# Nanobody substitutions against a Bacillota antitoxin

The target was the antitoxin component of a toxin-antitoxin system from Bacillota.

Target sequence: MSFPNRDAQILAHILEYCNRVEKTLSRFGRNFDIFLEDQDYMDSVSMNLLQIGELAGKFSDAYVQETKPQMDWRAIKNMRNMFAHDYGSMDKDRIWQTATEDIPALKAYCERALTEDF

Starting nanobody (numbered sequentially along the chain): QVQLVESGGGLVQAGGSLRLSCAASGYTSSLYAIGWYRQAPGKERELVAGIDLRGDSTYYADSVKGRFTISRDNAKNTVYLQMNSLKPEDTAVYYCAAKTNRFRAYSYWGQGTQVTVSS

A model of the two together, with the target as the first chain:
Amino acid sequence: MSFPNRDAQILAHILEYCNRVEKTLSRFGRNFDIFLEDQDYMDSVSMNLLQIGELAGKFSDAYVQETKPQMDWRAIKNMRNMFAHDYGSMDKDRIWQTATEDIPALKAYCERALTEDF
Amino acid sequence: QVQLVESGGGLVQAGGSLRLSCAASGYTSSLYAIGWYRQAPGKERELVAGIDLRGDSTYYADSVKGRFTISRDNAKNTVYLQMNSLKPEDTAVYYCAAKTNRFRAYSYWGQGTQVTVSS
């Protein structure tokens, strides 16, 4: 019986949240004005991004060091900080840009790494 | 494709100042951030400052906070690193680097410019 790789499990969970972001965009509509006017839409995207940031902080030191030529895990971990201090002043434009422009690349990385590195 | 060209390195006495420039050309609309790395002999490259090209957010390593300032000139596609109160331990090759995505590592690199701080 082989023991599951913990860093691979973290990646699989990050991938699951990336897929939830994409599903949310598809369900509500990929349009910034719609996003700005629907609190449920904003809350769903924000929760998924928060979870990704939390998971990125749990990789082993070895995995972070080996993958740092490819990934900026500090930037991913620090994404959670945009939700932490001032609930009334969340940067909705930044959340939208992250969900629509940055998450696809993270998803692609996770898919490739899970297939090729473990 | 993005090309990065650094300038402004040189020899300076401790306590002095230098201003590094990084001129970006090519498909610069794809860039998310530009940063400055440095590498001293026998050490790994370290990120010392970065600037987000969409929101003007900046990053500084603890070792340079309060002494270094990163800024950009949108009209010239140029990022600057103002280095004040220089110390001998700031001696390194300084590299401009760029990334196209918040979460990916920096993937475009300049040639490097030598900064030497004498005591």

All structures and changes in binding described here came from prediction, not measurement.

## Trial 1: p.Phe103Tyr

With p.Phe103Tyr, the nanobody ranked far worse than the starting design. Phe103 in CDR3 had rested against the target's Ile76, Met79, Thr98, Asp102 and Leu106, with a backbone-to-backbone hydrogen bond to Asp72. The variant could not be placed reliably. Tyrosine adds only a hydroxyl, so this largely hydrophobic pocket may have lacked room or a polar partner for it.

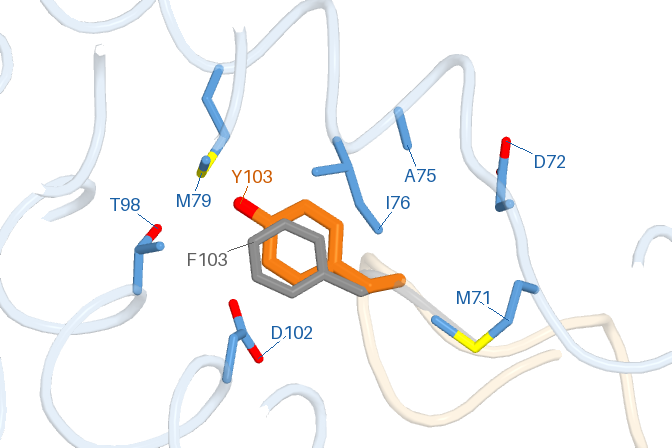
The p.Phe103Tyr site near target Ile76, Met79, Thr98 and Asp102, with the old side chain gray, the new one orange and target residues blue. Throughout, dashed lines are the polar contacts of just the one model drawn; some don't hold up in repeat predictions, and the text doesn't count them.

## Trial 2: p.Asp52Glu

The substitution p.Asp52Glu ranked about level with the starting design and was not kept. Asp52 in CDR2 had formed a salt bridge with target Arg94, and glutamate did the same. The flexible arginine apparently accommodated either length of acid.

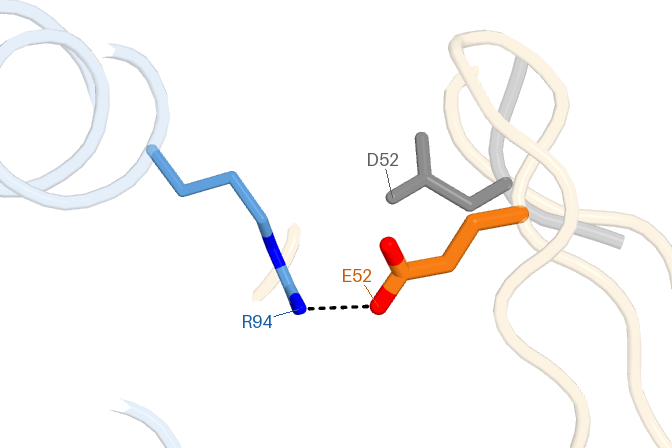
The p.Asp52Glu substitution beside target Arg94.

## Trial 3: p.Tyr32His

After p.Tyr32His, the ranking hardly moved, and the starting design stayed. Tyr32 in CDR1 had hydrogen-bonded to target Arg94, whereas the shorter histidine found no lasting partner. That bond probably contributed little, as is common when water can replace a polar contact.

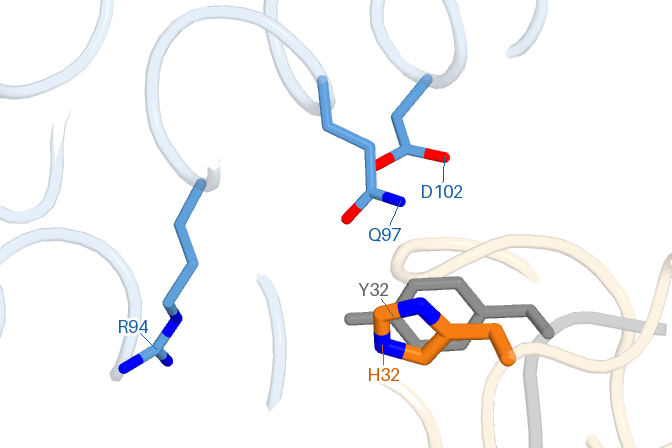
The p.Tyr32His site with target Arg94, Gln97 and Asp102.

## Trial 4: p.Asp52Asn/p.Ala105Leu

The pair p.Asp52Asn/p.Ala105Leu ranked far worse and gave no dependable model of the complex. Asparagine removed the charge that had paired with target Arg94. Leucine added bulk in CDR3, where the binder's Ala105 had nestled against target Pro69, Gln70 and Met71 and bonded to the Gln70 backbone. This trial could not separate lost charge from possible crowding.

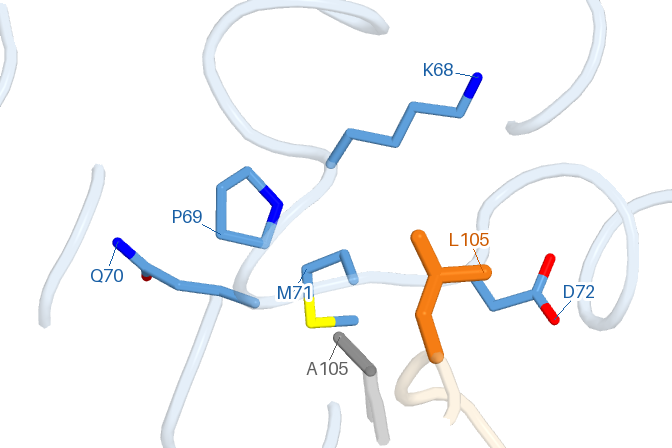
The binder's p.Ala105Leu site beside target Pro69, Gln70 and Met71.

## Trial 5: p.Arg54Gly/p.Asn101Thr

Combining p.Arg54Gly/p.Asn101Thr made the design rank worse. Arg54 in CDR2 had formed a salt bridge with target Glu101, while Asn101 in CDR3 had touched and hydrogen-bonded to target Asp102. Glycine cannot supply that charge, and threonine has less reach than asparagine. Either might have mattered, but the predicted pose was too uncertain to show which.

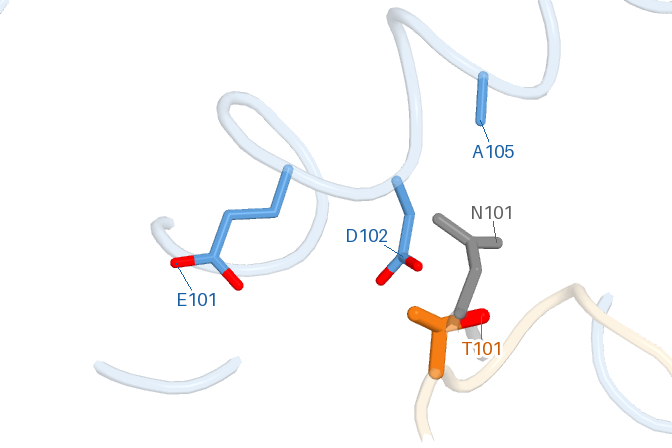
The p.Asn101Thr site with target Glu101, Asp102 and Ala105.

## Trial 6: p.Arg104Leu

The variant p.Arg104Leu ranked far better and became the best design so far. Arg104 in CDR3 had leaned on target Met71 without forming a salt bridge. Leucine kept that contact and also reached the target's Ala105, suggesting that this patch suited a compact hydrocarbon better than a long, charged side chain.

Elsewhere, target Asp102 gained a salt bridge from the binder's Arg54 and backbone-mediated hydrogen bonds with Asn101 and Arg102. The binder's Ala105 lost touch with target Pro69.

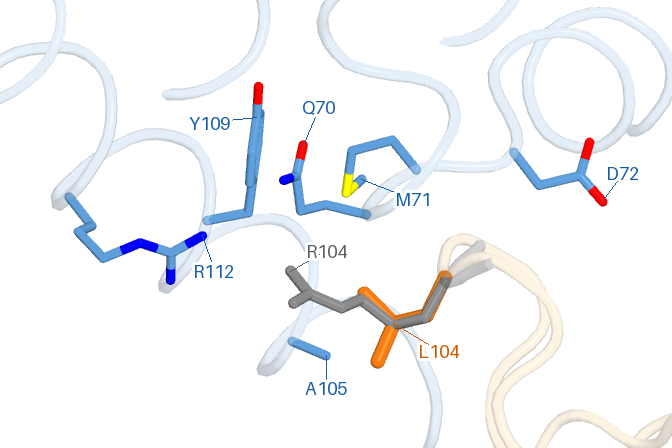
The p.Arg104Leu substitution near target Gln70, Met71, Asp72 and Ala105.

## Trial 7: p.Ala105Gly

On the Leu104 background, p.Ala105Gly ranked worse. Glycine preserved the backbone hydrogen bond to target Gln70 but lost alanine's packing against Gln70 and Met71. The methyl group seemed to fill useful space, and glycine may also have loosened CDR3.

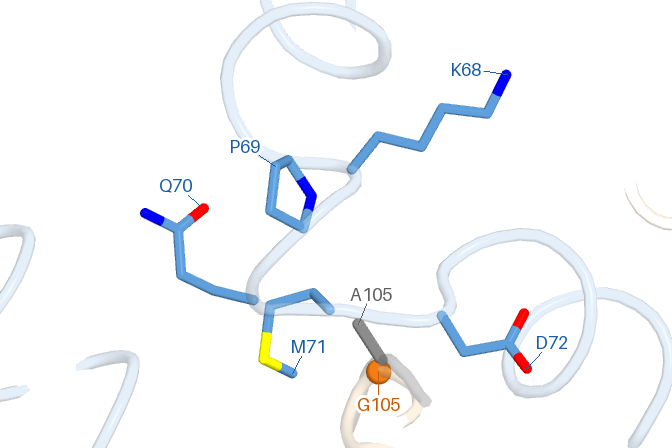
The binder's p.Ala105Gly substitution beside target Pro69, Gln70 and Met71.

## Trial 8: p.Phe103Leu/p.Ala105Gly

Together, p.Phe103Leu/p.Ala105Gly ranked far worse than the best design so far. Leu103 retained the backbone bond to target Asp72 and most of the pocket contacts, but missed Thr98 and Ile103, which phenylalanine had reached in this background. Gly105 again kept only its backbone bond, and the links to target Asp102 gained in trial 6 disappeared.

The drop exceeded that for glycine alone, so shrinking both residues may have left the loop poorly seated. It did not establish how leucine would behave with alanine retained.

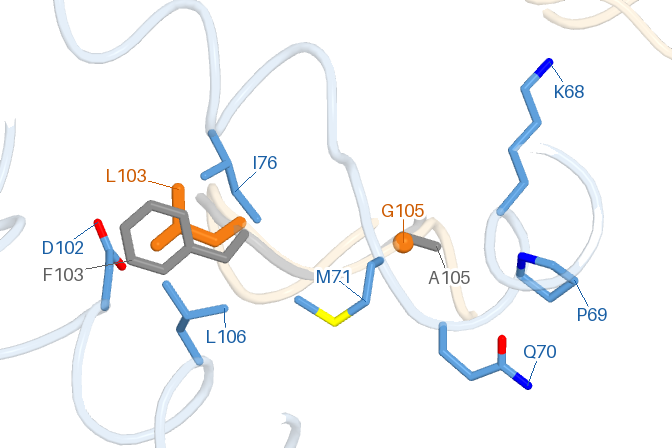
The p.Phe103Leu/p.Ala105Gly substitutions with target Gln70, Met71, Ile76 and Leu106.

## Trial 9: p.Asp52Thr/p.Leu104Thr

The design carrying p.Asp52Thr/p.Leu104Thr ranked far worse. Thr52 made no stable contact in place of the salt bridge to target Arg94. Thr104, smaller and more polar than leucine, only grazed the surface around target Met71 and Ala105. The binder's Arg54 also came away from target Gln97. Both substitutions removed interactions, so neither could be singled out.

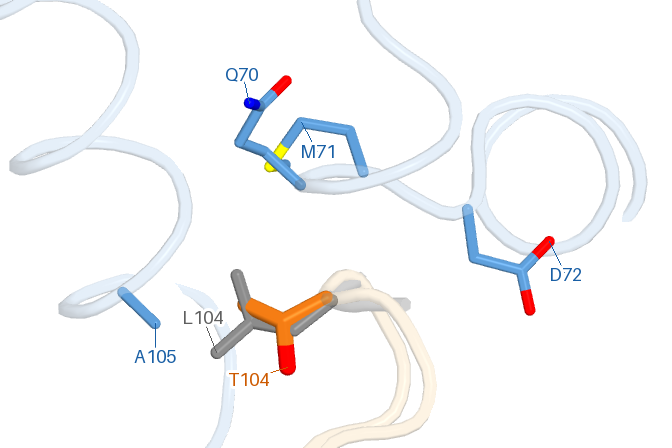
The p.Leu104Thr substitution near target Gln70, Met71, Asp72 and Ala105.

## Trial 10: p.Arg54Asn/p.Phe103Ile

With p.Arg54Asn/p.Phe103Ile, the result again ranked far worse. Asn54 lost arginine's salt bridges to target Glu101 and Asp102 and merely brushed Gln97. Isoleucine at 103 kept its backbone bond and picked up target Ala105, but lost Met79, Thr98 and Ile103 on the target.

The binder's Arg102 gained a salt bridge to target Asp102 while leaving Met79, and Asn101 lost contacts with Asp102. The missing charge, isoleucine's branching near the backbone, or both could have been responsible.

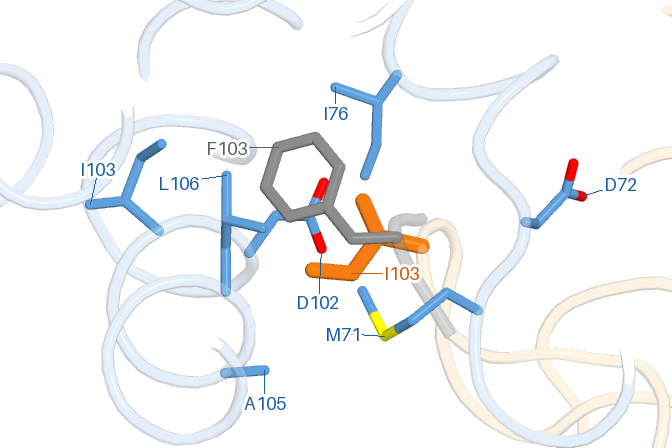
The p.Phe103Ile substitution among target Ile76, Asp102, Ala105 and Leu106.

## Trial 11: p.Ala105Leu

On its own, p.Ala105Leu ranked far worse than the best design so far. Alanine had fitted against target Gln70 and Met71, but leucine yielded no trustworthy pose. With the backbone hydrogen-bonded so close to the target, there was probably little room for a large side chain. This substitution might also have been enough to explain trial 4.

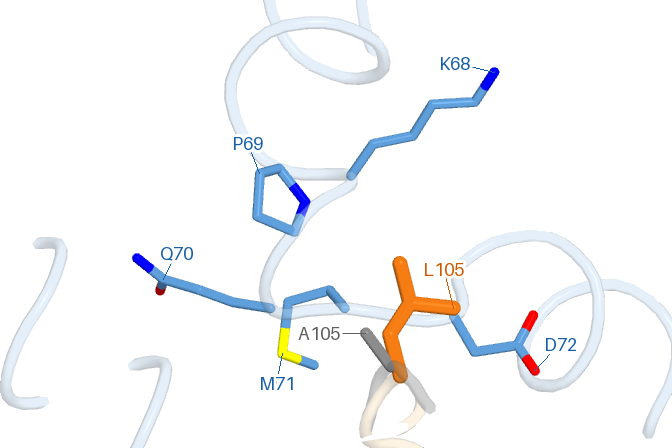
The binder's p.Ala105Leu site with target Lys68, Pro69, Gln70 and Met71.

## Trial 12: p.Tyr32Glu/p.Asp52Glu

The pair p.Tyr32Glu/p.Asp52Glu ranked better, and both substitutions were carried forward with Leu104. Tyr32 had by then only skimmed target Asp102. Glu32 hydrogen-bonded to target Gln97, despite lying near the similarly charged Glu101, and Glu52 maintained the salt bridge to Arg94.

The binder's Arg102 gained a salt bridge to target Asp102, while Arg54 and Asn101 lost their bonds to it. Framework Glu44 bonded to target Gln65, and the binder's Lys99 came near another positive charge, target Arg74. The neutral result of trial 2 hinted that Glu32 helped, but that test used an earlier background and Glu32 was never tried alone.

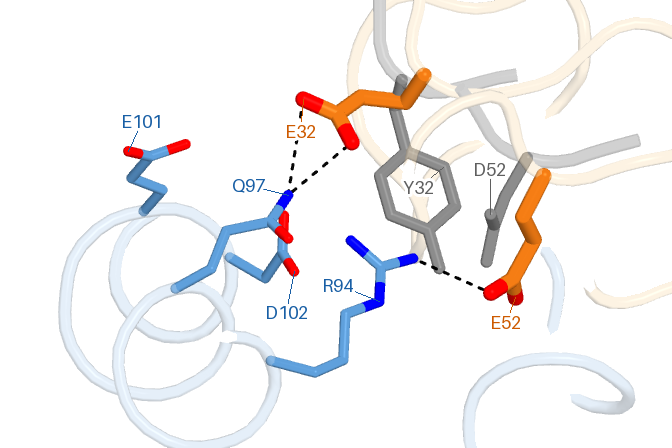
The p.Tyr32Glu/p.Asp52Glu substitutions with target Arg94, Gln97, Glu101 and Asp102.

## Trial 13: p.Asp56Gly/p.Phe103Leu

Adding p.Asp56Gly/p.Phe103Leu gave a variant that ranked better and took over as the best design so far. Position 56 in CDR2 had no persistent target contact before or after. Leu103 gave up target Thr98 but kept Ile76, Met79, Asp102, Leu106 and the Asp72 backbone bond. The binder's Asn101 regained packing against target Asp102.

These contacts did not clearly explain the gain. Glycine might have eased a turn in CDR2 or removed an unhelpful charge. Leucine was at least tolerated here, where, unlike in trial 8, the binder still had Ala105.

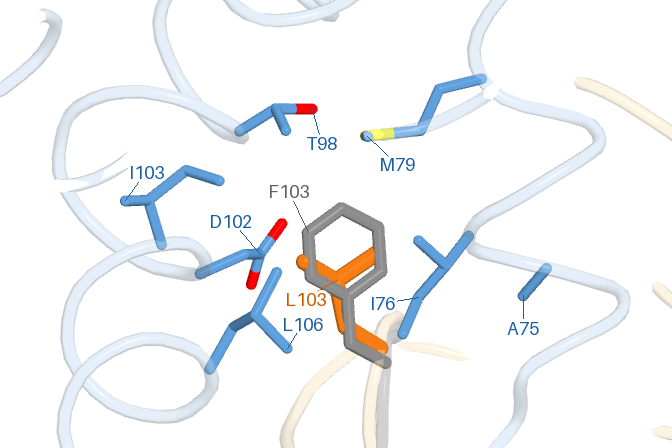
The p.Phe103Leu substitution among target Ile76, Met79, Thr98 and Leu106.

## Trial 14: p.Leu104Val

The variant p.Leu104Val ranked about the same, so leucine stayed. Valine still lay against target Met71 but no longer reached target Ala105, while the binder's Asn101 gained a hydrogen bond to the backbone of target Asp102. A smaller hydrophobic residue seemed adequate as long as it covered Met71.

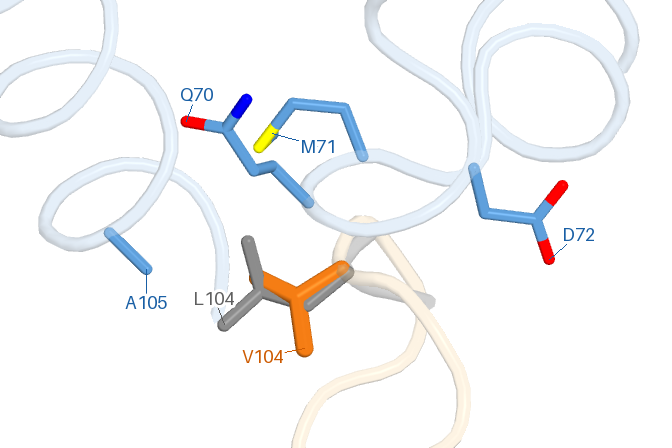
The p.Leu104Val substitution near target Met71 and Ala105.

## Trial 15: p.Arg102Ser

After p.Arg102Ser, the nanobody ranked far worse. Arg102 in CDR3 had stretched along target Gln97 and Asp102, hydrogen-bonding to Thr98 and forming a salt bridge with Asp102. Serine managed only a hydrogen bond to Asp102, and the binder's Arg54 lost its salt bridge to target Glu101. Arginine's reach and charge apparently outweighed any repulsion from nearby target Arg94.

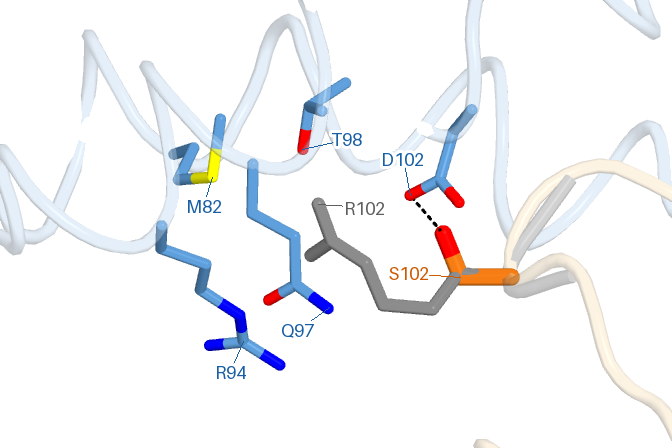
The p.Arg102Ser substitution with target Arg94, Gln97, Thr98 and Asp102.

## Trial 16: p.Asn101Ile/p.Leu103Phe

The combination p.Asn101Ile/p.Leu103Phe ranked worse. Isoleucine only grazed target Asp102 and Ala105, where asparagine had sat against Asp102. Phenylalanine restored contact with target Thr98, and the binder's Arg102 gained a backbone hydrogen bond to Asp102. A hydrophobic residue may have suited the acidic neighborhood of position 101 poorly, but the return to phenylalanine could also have contributed.

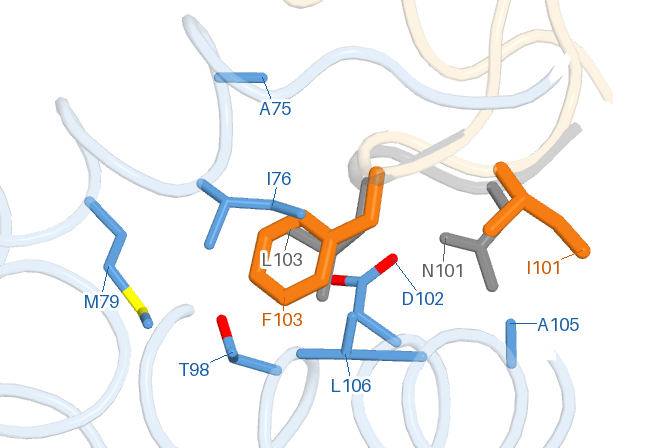
The p.Asn101Ile/p.Leu103Phe substitutions with target Ile76, Met79, Thr98 and Asp102.

## Trial 17: p.Leu103Arg/p.Tyr106Ala

The design with p.Leu103Arg/p.Tyr106Ala ranked far worse, and its position on the target was unresolved. Arginine brought charge to the site where leucine had met target Ile76, Met79 and Leu106, a plausible mismatch. Tyr106 in CDR3 had scarcely touched target Asp72, though it might have supported the loop's shape.

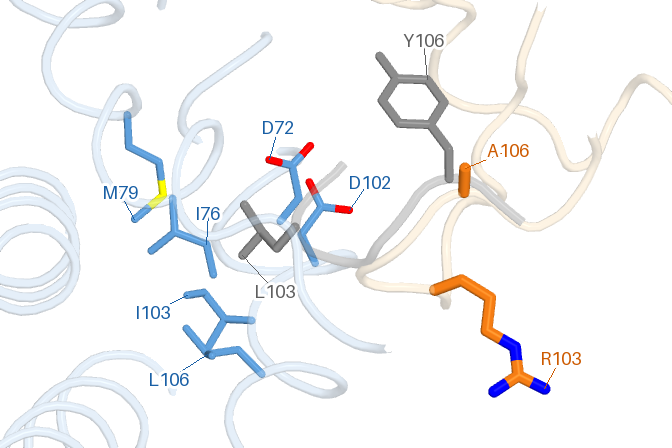
The p.Leu103Arg/p.Tyr106Ala variant laid onto the earlier design's pose, with target Asp72, Ile76, Met79 and Leu106.

## Trial 18: p.Ser57Asp/p.Arg102Tyr

With p.Ser57Asp/p.Arg102Tyr, the design ranked worse. In CDR2, Asp57 turned serine's simple contact with target Arg94 into a salt bridge. Tyr102 lay against target Ala75, giving up arginine's interactions with Gln97, Thr98 and Asp102.

The binder's Arg54 and Asn101 gained hydrogen bonds to target Gln97 and the Asp102 backbone, respectively, while Glu32 came near the negative charge of Asp102. Given trial 15, losing arginine was the likelier cost, although Asp57 was not tested separately.

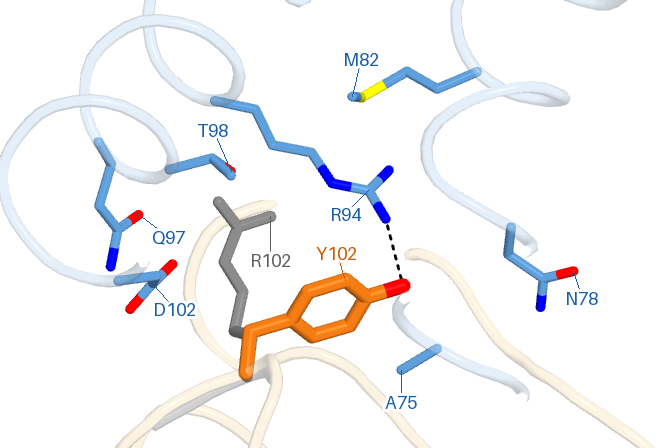
The p.Arg102Tyr substitution with target Ala75, Gln97, Thr98 and Asp102.

## Trial 19: p.Glu32Gln/p.Leu104Ala

The pair p.Glu32Gln/p.Leu104Ala ranked far worse. Gln32 kept the hydrogen bond to target Gln97 without placing a negative charge beside Glu101. Ala104 lost leucine's packing on target Met71 and Ala105, leaving only glancing contacts, and neighboring Leu103 came away from target Leu106. The lost hydrophobic packing seemed the likelier cause, though an effect of glutamine could not be excluded.

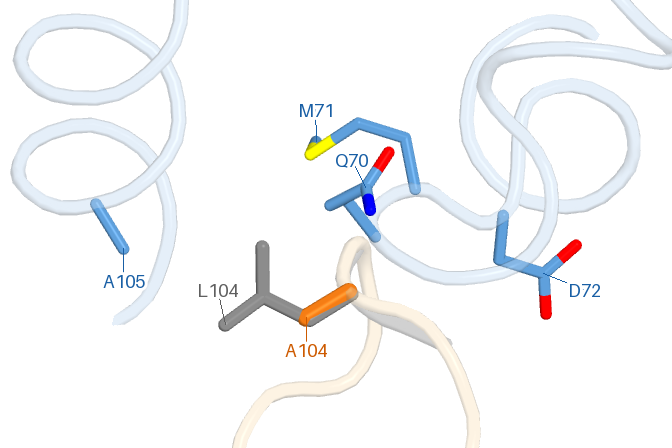
The p.Leu104Ala substitution near target Gln70, Met71, Asp72 and Ala105.

## The best design overall

The best design came from trial 13 and carried p.Tyr32Glu/p.Asp52Glu/p.Asp56Gly/p.Phe103Leu/p.Arg104Leu. It ranked far better than the starting nanobody, and its interface was predicted with confidence.

Final sequence: QVQLVESGGGLVQAGGSLRLSCAASGYTSSLEAIGWYRQAPGKERELVAGIELRGGSTYYADSVKGRFTISRDNAKNTVYLQMNSLKPEDTAVYYCAAKTNRLLAYSYWGQGTQVTVSS

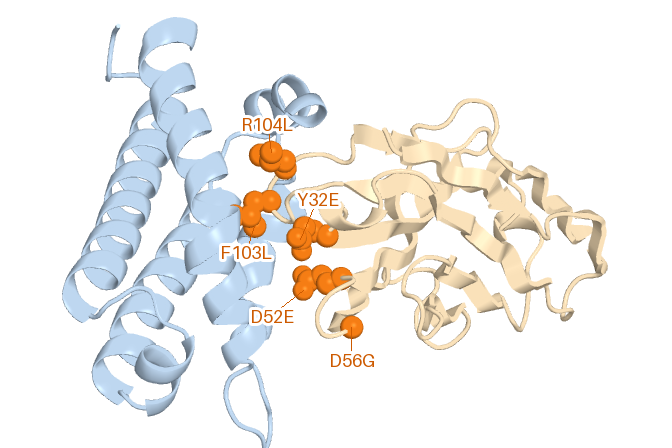
The whole final complex, with the target pale blue, the binder pale orange and side chains that differ from the start as orange spheres.

## What this target wants from a binder

The predictions favored an interface centered on binder residues 102 to 105, with backbone hydrogen bonds to target Asp72 and Gln70. Position 102 did best with arginine, reaching target Thr98 and Asp102. Position 103 suited leucine or phenylalanine against target Ile76, Met79 and Leu106. Position 104 called for a hydrophobic residue large enough to cover target Met71, such as leucine or valine. At 105, alanine ranked above both glycine and leucine.

Around that core, the models favored complementary charges: an acid at binder position 52 for target Arg94, and Arg54 for target Glu101. Designs that kept Asn101 beside target Asp102 also fared better, though the evidence for all three positions rested largely on paired substitutions. Glu32 and Gly56 each arrived with a partner, leaving their own contributions uncertain. The binder's Lys99 paired with target Asp72 in both the starting and final models but was never varied.

For predicted binding, the things to avoid were a hydroxyl or probably a charge at binder position 103, bulk or glycine at 105, and the loss of Arg102. At 104, arginine ranked far below leucine, and alanine and threonine appeared only in poorly ranked pairs.